# Mutations in a minibinder against a DUF5666 domain-containing protein

The target is a DUF5666 domain-containing protein from an unclassified Aureimonas.

Target sequence: MTTPSQIDVSTLREGDVVTVRGKIIEMGKAGPLVSIDTLNPDPSGAFHHSRLDIVSVEPHPLKVGDRVLRGTSEVNIRAIAGEWAWTTWPNSESGAVSRLSDLVRA

Starting binder sequence: MEKYKKTLKEYFTFIGEKDGISLWFSKKTKILAFQNEKGNRRVAEFQEDFEKYKEEIKELFKLVIENYGLSKGKSLEKEFSLKLQ

Here is the predicted structure of the unmutated complex.
């Protein structure tokens, strides 16, 4: 079991919102300068996830077009209504109607 | 194809229709089927109590039709790949 501050980055998906921990490294004239890069305290540059202290994730909701797991099988979501999704197997026009709560992001 | 039409009428119950696409359910096999005017058919398993969720499934069916491209000028015929025997 991991603590709430340990995130399995392999489960992150585009559109997820993450919270990162930063450190105030300087009090500038326009207010505090915060570094969120754990490997390089210089605040410039782009950030790969391995350089960030991600402390929580808000996963995006499932939507039409998502590829998900239904049990052990991958399926594509073709429609959503209420608690239900019409899904199809990859490269197939057939599939299953499942509860959204039974589907896991692939 | 003759097999599919006989099976559909004999073992499936008509549920509803939208834009020339009919929805059917087989209580015996737990299969939802929708079929266009030319008899092309796509299926989905539904393992839960259909009568309990029938109205929700009818609404989901309408959205499937819309999402498969009828609202964008596509024909479900082009998206069905059933091999008729």
């Amino acid at each position: 079991m991991t603590t709430p501050s340990q995130i399995d980055v392999s489960t992150l998906r585009e559109g997820d919102v993450v919270t990162v921990r930063g450190k105030i490294i300087e009090m500038g004239k326009a207010g505090p300068l915060v570094s969120i890069d754990t490997l390089n305290p210089d605040p410039s540059g782009a950030f790969h996830h391995s350089r960030l202290d991600i402390v929580s994730v808000e996963p995006h909701p499932l939507k039409v077009g998502d590829r998900v797991l239904r049990g052990t099988s991958e399926v594509n979501i073709r429609a959503i209504a209420g608690e239900w999704a019409w899904t199809t197997w990859p490269n197939s026009e057939s599939g299953a109607v499942s509860r959204l709560s039974d589907l896991v992001r692939a | 194809m003759e097999k599919y039409k006989k099976t559909l009428k004999e073992y499936f119950t008509f549920i509803g229709e939208k834009d020339g696409i009919s929805l059917w359910f087989s209580k015996k096999t737990k299969i939802l089927a929708f079929q266009n005017e030319k008899g092309n058919r796509r299926v989905a398993e539904f393992q839960e109590d259909f009568e309990k969720y029938k109205e929700e499934i009818k609404e989901l069916f309408k959205l499937v039709i819309e999402n498969y491209g009828l609202s964008k000028g596509k024909s479900l015929e082009k998206e069905f790949s059933l091999k008729l025997q």

All structures and effects on binding described here are computed, and none is measured.

(1) E45Q alters a residue in binder strand 4 that forms a salt bridge with target R70, lies against A96 and makes backbone hydrogen bonds with G95 and V97. The mutant comes out about level in the prediction, so the starting sequence remains the working design. Glutamine loses the salt bridge but keeps the other contacts, which suggests that the charge pair adds little.

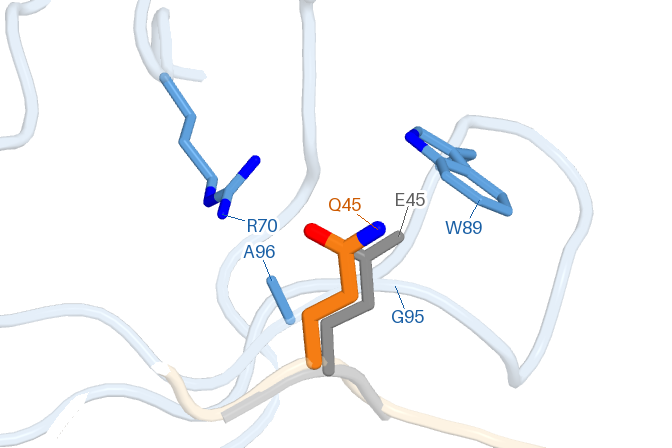
E45Q beside target R70, W89, G95 and A96, with the old side chain in gray, the new one in orange and target residues in blue. Only one of the repeated predictions is pictured each time, with dashes for its possible hydrogen bonds; the discussion ignores those that don't recur across predictions.

(2) R41Y replaces a strand 4 arginine that has no persistent contact with the target. Predicted stability is essentially unchanged, and the mutation is not kept. Tyrosine finds no lasting partner either, although the neighboring binder residue R42 now rests against target W86.

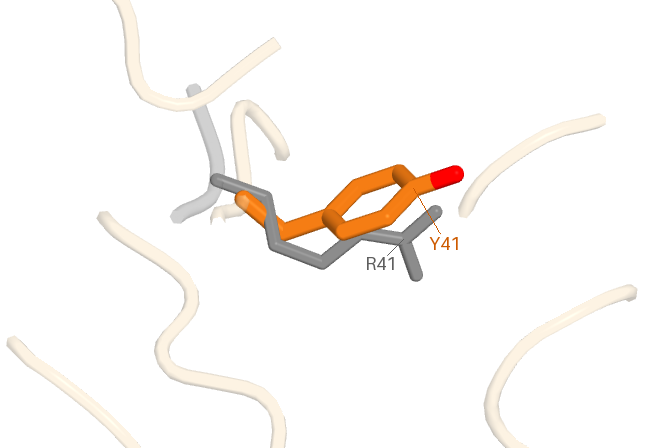
R41Y, with no target residue near enough to be drawn.

(3) R42E+Y68G changes a strand 4 arginine that forms a salt bridge with target E93, and a loop tyrosine that leans on target R78. The pair is predicted to stabilize the complex and enters the working design. Binder E42 forms a salt bridge with target R78 while still touching E93, and binder G68 makes no lasting contact. Binder V43 gains a backbone hydrogen bond with target E93 and contact with S94, and binder E59 reaches target A81. An acid may suit the surroundings of R78 and allow longer strand pairing, but neither mutation is tested alone.

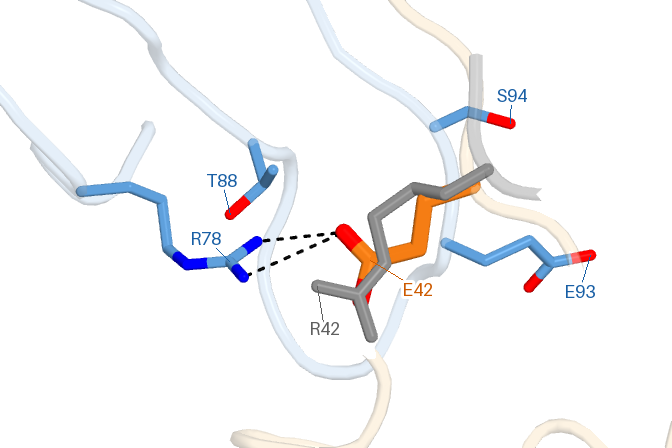
R42E among target R78, T88, E93 and S94.

(4) Y53K removes a helix 2 tyrosine that lies against target W84 and hydrogen bonds to R99. The mutant falls far behind in the prediction and is discarded. No reliable binding arrangement emerges. A plausible reason is that lysine brings a positive charge close to target R99 while giving up the tyrosine's contacts.

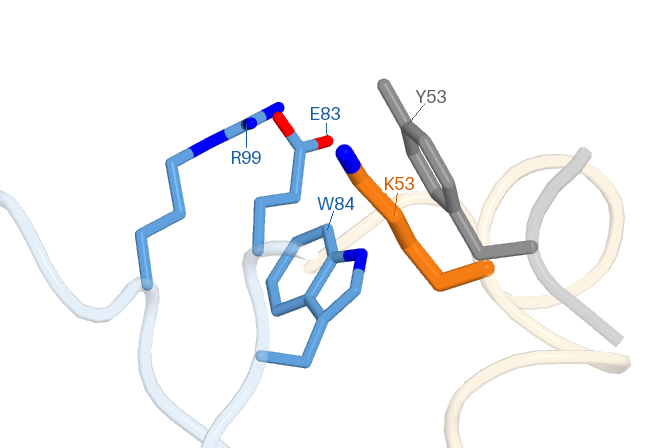
Y53K, superimposed on the working design's pose, near target E83, W84 and R99.

(5) R41F replaces the strand 4 arginine that now just grazes target E93. This mutant comes out ahead in the prediction and becomes the working design. Phenylalanine also only grazes E93. Elsewhere, binder E42 sits close to the like charge of target E93, and binder V64 and G69 lose contacts with target R78, so the contacts do not explain the gain.

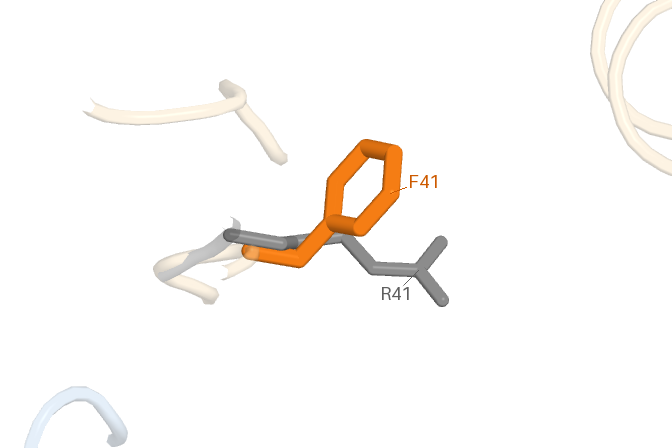
R41F, with no target residue within drawing range.

(6) K62Y+L63A+E66K alters helix 2, where L63 rests on target A81 and the other two residues have no persistent target contact. The combination is predicted to stabilize the complex, and all three mutations are carried forward. Binder A63 lightly brushes target A79 and I80, while binder Y62 and K66 stay out of the interface. Binder L32 gains contact with target V97, binder V64 meets target A79, and binder G69 recovers its backbone hydrogen bond to target R78. The smaller residue at 63 may let the helix settle better, although its share cannot be separated from the others.

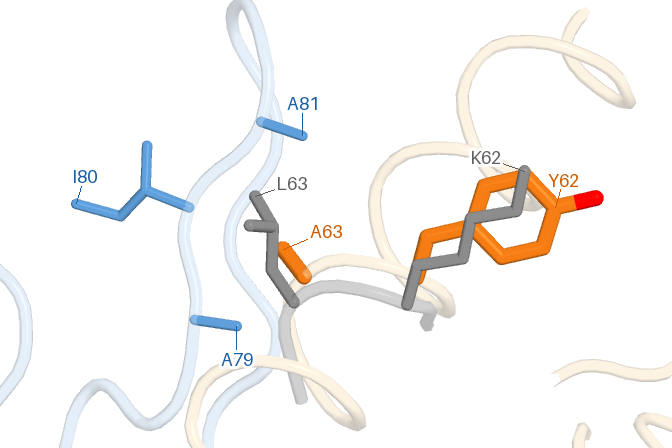
L63A and K62Y, shown with target A79, I80 and A81.

(7) F41K puts lysine in place of the phenylalanine that grazes target E93. In the prediction it comes out behind, and F41 stays. Lysine makes the same marginal contact and forms no salt bridge with E93. The result agrees with the earlier preference for phenylalanine over arginine, without revealing its cause.

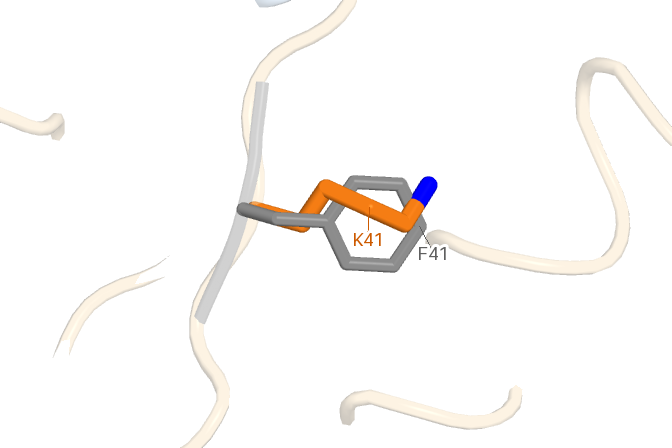
F41K, with no target residue close enough to appear.

(8) F41G+I57W+L60M changes two peripheral residues and a central one. Binder F41 grazes target E93, binder I57 brushes target W84 and V97, and binder L60, on helix 2, nestles among target A79, I80, A81, W84, A85, W86 and V97. The mutant is predicted to destabilize the complex greatly and is dropped. It cannot be placed on the target with confidence. Tryptophan might crowd the hydrophobic patch, methionine might fit it poorly, or glycine might loosen strand 4.

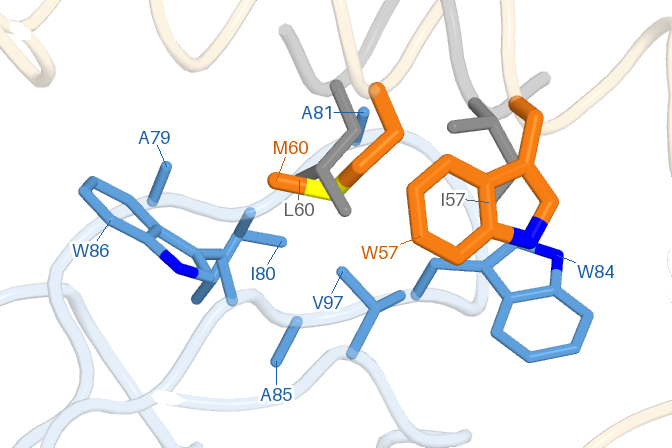
L60M and I57W with target A79, I80, A81, W84, A85, W86 and V97.

(9) Y53T shortens the helix 2 residue that touches target W84 and hydrogen bonds to R99. The prediction shows little difference, and the working design keeps tyrosine. Threonine still meets W84, as binder I57 now does, but the bond to R99 is gone, as are the contacts of binder G69 and S71. Neither the ring nor its hydrogen bond seems essential, which points to lysine's charge or shape as the problem in mutant 4.

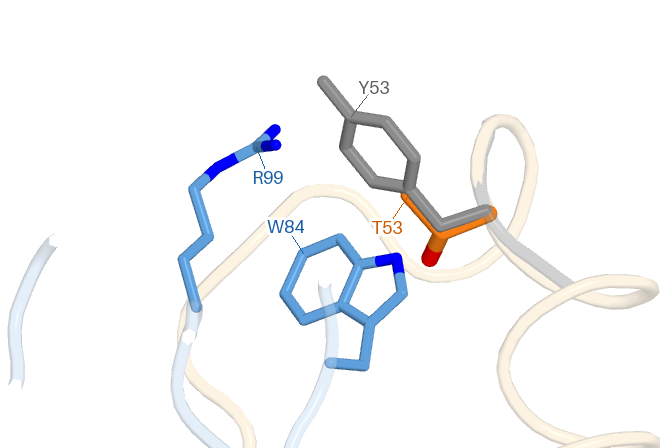
Y53T next to target W84 and R99.

(10) L32T+S71L changes a strand 3 leucine that lies against target W86 and V97, and a loop serine that touches target E93. The pair comes out far behind in the prediction and is not adopted. With no dependable model of the complex, the cause is uncertain. Threonine may cover the hydrophobic surface less well, or leucine may be too bulky and nonpolar beside the acidic E93.

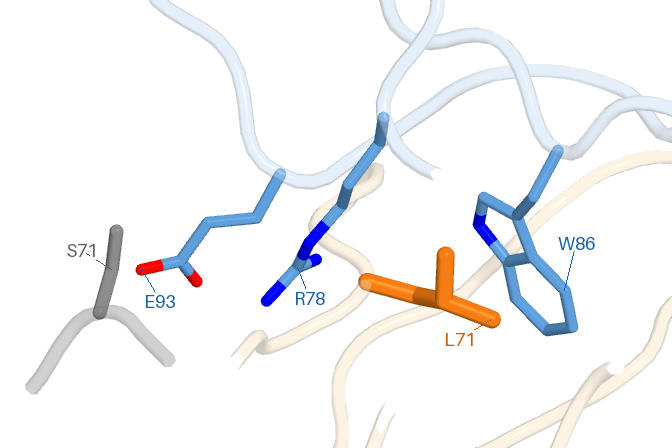
S71L, overlaid on the working design's pose, with target R78, W86 and E93.

(11) F41Y adds a hydroxyl to the binder ring that skims target E93. It is predicted to destabilize the complex, so phenylalanine is retained. Tyrosine has no steady partner on the target, and binder S71 loses its contact with target E93. Since tyrosine is also no better than arginine in mutant 2, an aromatic ring alone appears insufficient here.

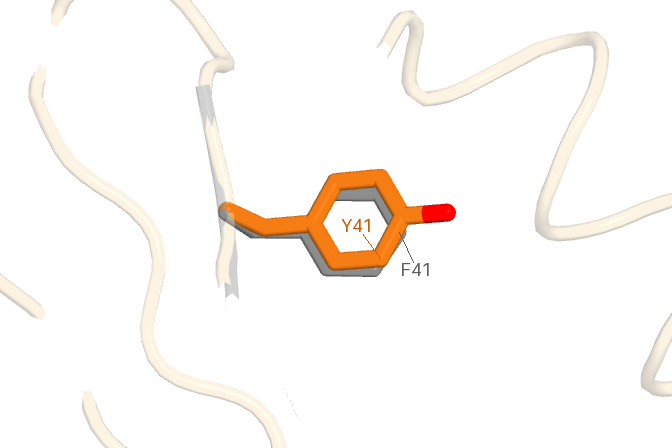
F41Y, with no target residue near enough to show.

(12) A33V+E48G alters a strand 3 alanine without lasting target contact, and a loop glutamate that rests on target W84 and forms a salt bridge with R99, close to the acidic D102. A large destabilization is predicted, and both mutations are set aside. Neither new residue engages the target, and contacts from binder L32 to target W86 and from binder S71 to target E93 disappear. Losing the glutamate's packing and charge pair is a likely cause, though valine could also disturb the binder's fold.

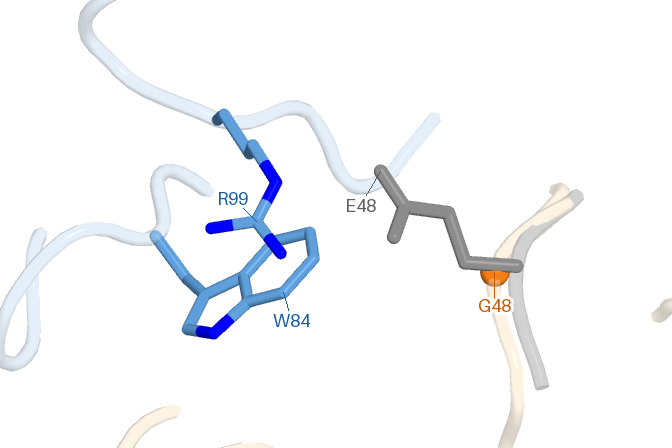
E48G beside target W84 and R99.

(13) L32M+V43Q changes the leucine lying against target W86 and V97, and a strand 4 valine that touches target S94 and pairs through its backbone with E93 and G95. The mutant trails the working design in the prediction and is not kept. Methionine retains both partners and glutamine retains the backbone bonds, but the S94 contact is lost, as is that of binder S71 with target E93. Valine's branched shape favors strands and may support this pairing, although an effect of L32M cannot be excluded.

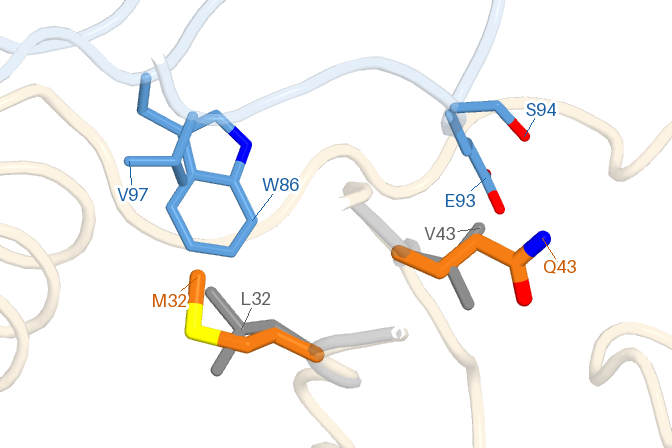
V43Q and L32M with target W86, E93, S94 and V97.

(14) I57M replaces a helix 2 isoleucine that only just reaches target W84 and V97. The two designs are roughly even in the prediction, and isoleucine stays. Methionine makes fuller contact with both target residues, but binder L32 loses target V97, and binder G69 and S71 lose their partners. These changes may offset each other.

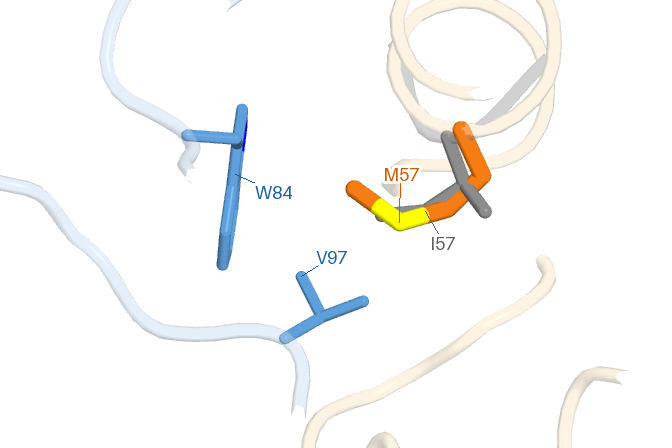
I57M near target W84 and V97.

(15) F34M exchanges the strand 3 phenylalanine that sits against target W86. No appreciable change in stability is predicted, and the working design stands. Methionine also meets W86, though binder S71 loses target E93. A flexible hydrophobic side chain can apparently stand in for the ring here.

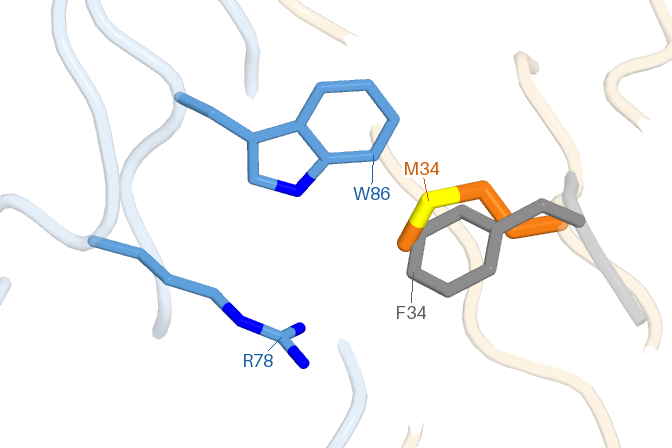
F34M alongside target R78 and W86.

(16) L60Q+A63L+S71R changes the leucine at the center of the target's hydrophobic patch, the alanine that brushes target A79 and I80, and the serine touching target E93. The prediction puts this mutant far behind, and it is rejected. Its position on the target is unresolved. A polar amide in a nonpolar site is the main suspect, since earlier designs accommodate leucine at 63, but the bulky arginine at 71 may contribute.

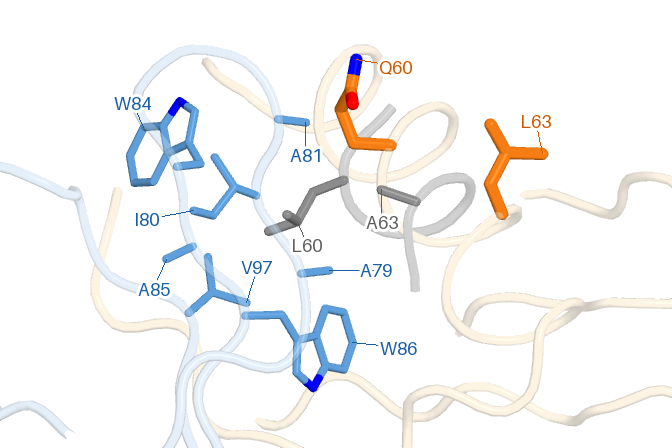
L60Q and A63L, placed on the working design's pose, with target A79, I80, A81, W84, A85, W86 and V97.

(17) F41D substitutes an acid for the phenylalanine at the edge of target E93. The mutation is predicted to destabilize the complex and is left out. Aspartate still grazes E93, while binder S71 loses contact with it. Charge repulsion is possible but cannot explain why lysine and tyrosine also fall behind. Phenylalanine may instead act through the binder's own structure.

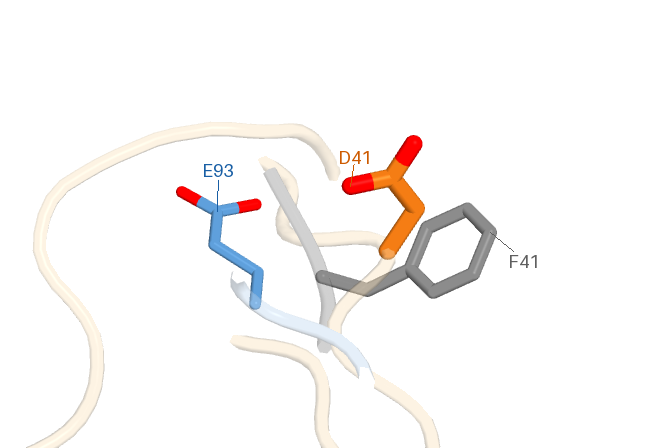
F41D near target E93.

(18) E48G+E56D+L60M alters three binder residues that touch target W84. The first also forms the salt bridge with target R99, and the last spans the hydrophobic patch. The mutant comes out far behind in the prediction and is not carried forward. Glycine loses the salt bridge and scarcely reaches W84, aspartate touches target A81 instead, and methionine keeps the patch except for target V97. Binder L32, V43 and V64 also lose contacts. E48G and L60M each appear in another large predicted loss, making both suspect, but neither is isolated.

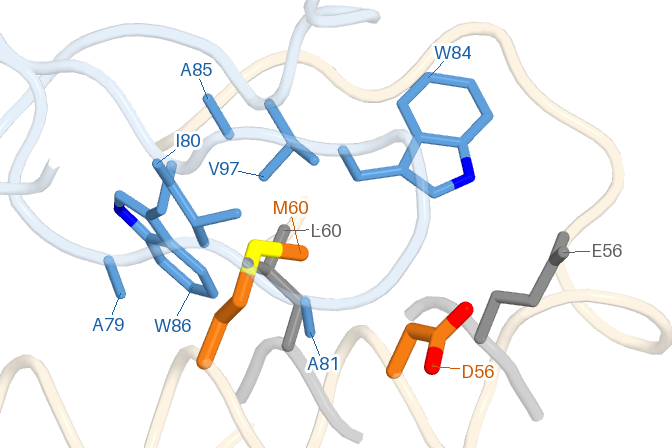
L60M and E56D with target A79, I80, A81, W84, A85, W86 and V97.

(19) L60A+N67D+S71A changes the central leucine, a helix 2 asparagine that hydrogen bonds to the backbone of target R78, and the serine against target E93. It is predicted to destabilize the complex severely, and the working design is unchanged. Binder A60 reaches only target A81, and the other new residues make no lasting contact. The binder shifts, and its V43 loses the backbone bond with target G95. Alanine is probably too small to fill the patch, though the other lost contacts may matter too.

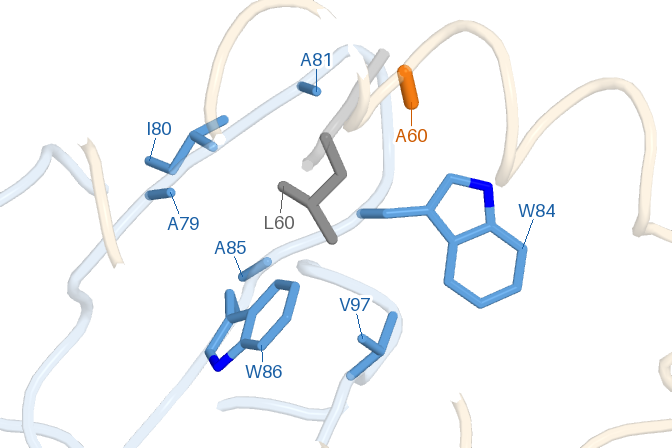
L60A facing target A79, I80, A81, W84, A85, W86 and V97.

The best design overall is mutant 6, which carries R41F+R42E+K62Y+L63A+E66K+Y68G. It comes out far ahead of the starting binder in the prediction, and its interface is modelled with confidence.

Final binder sequence: MEKYKKTLKEYFTFIGEKDGISLWFSKKTKILAFQNEKGNFEVAEFQEDFEKYKEEIKELFYAVIKNGGLSKGKSLEKEFSLKLQ

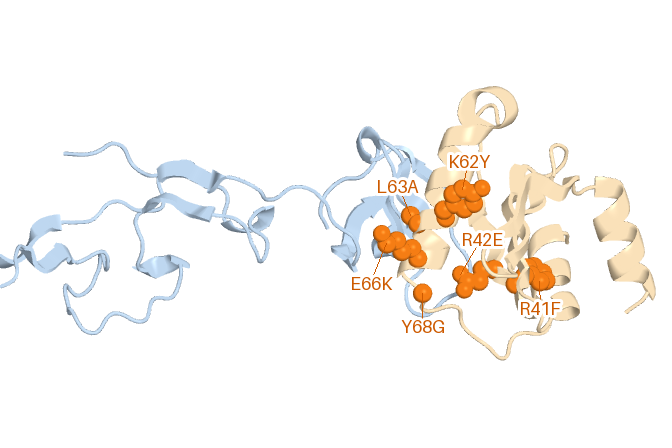
The final complex, with the target in pale blue, the binder in pale orange and side chains that differ from the start as orange spheres.

The predictions favor a binder that covers the hydrophobic surface around target W84, W86 and V97. Leucine at binder position 60 lies at its center, supported by nonpolar side chains at 32, 34, 44, 46 and 64. Every mutant that replaces L60 falls far behind, although each carries other mutations. Methionine is tolerated at 34 and 57, and alanine at 63 belongs to a favorable combination.

They also favor backbone pairing of binder residues 43 and 45 with target E93, G95 and V97. Valine appears to suit 43, while 45 accepts glutamate or glutamine. Glutamates at binder 42 and 48 meet target R78 and R99 respectively, though the evidence for both comes from combined mutations. At the rim, binder N67 and G69 hydrogen bond to target R78, and the small binder residue S71 touches target E93. Binder position 53 takes tyrosine or threonine, and phenylalanine is the best residue tried at 41 despite hardly reaching the target.

The predictions argue against lysine at binder position 53 and against charged residues or tyrosine at 41. With less certainty about the individual mutations, they also disfavor glycine at 48 and a small, polar or more flexible replacement for L60.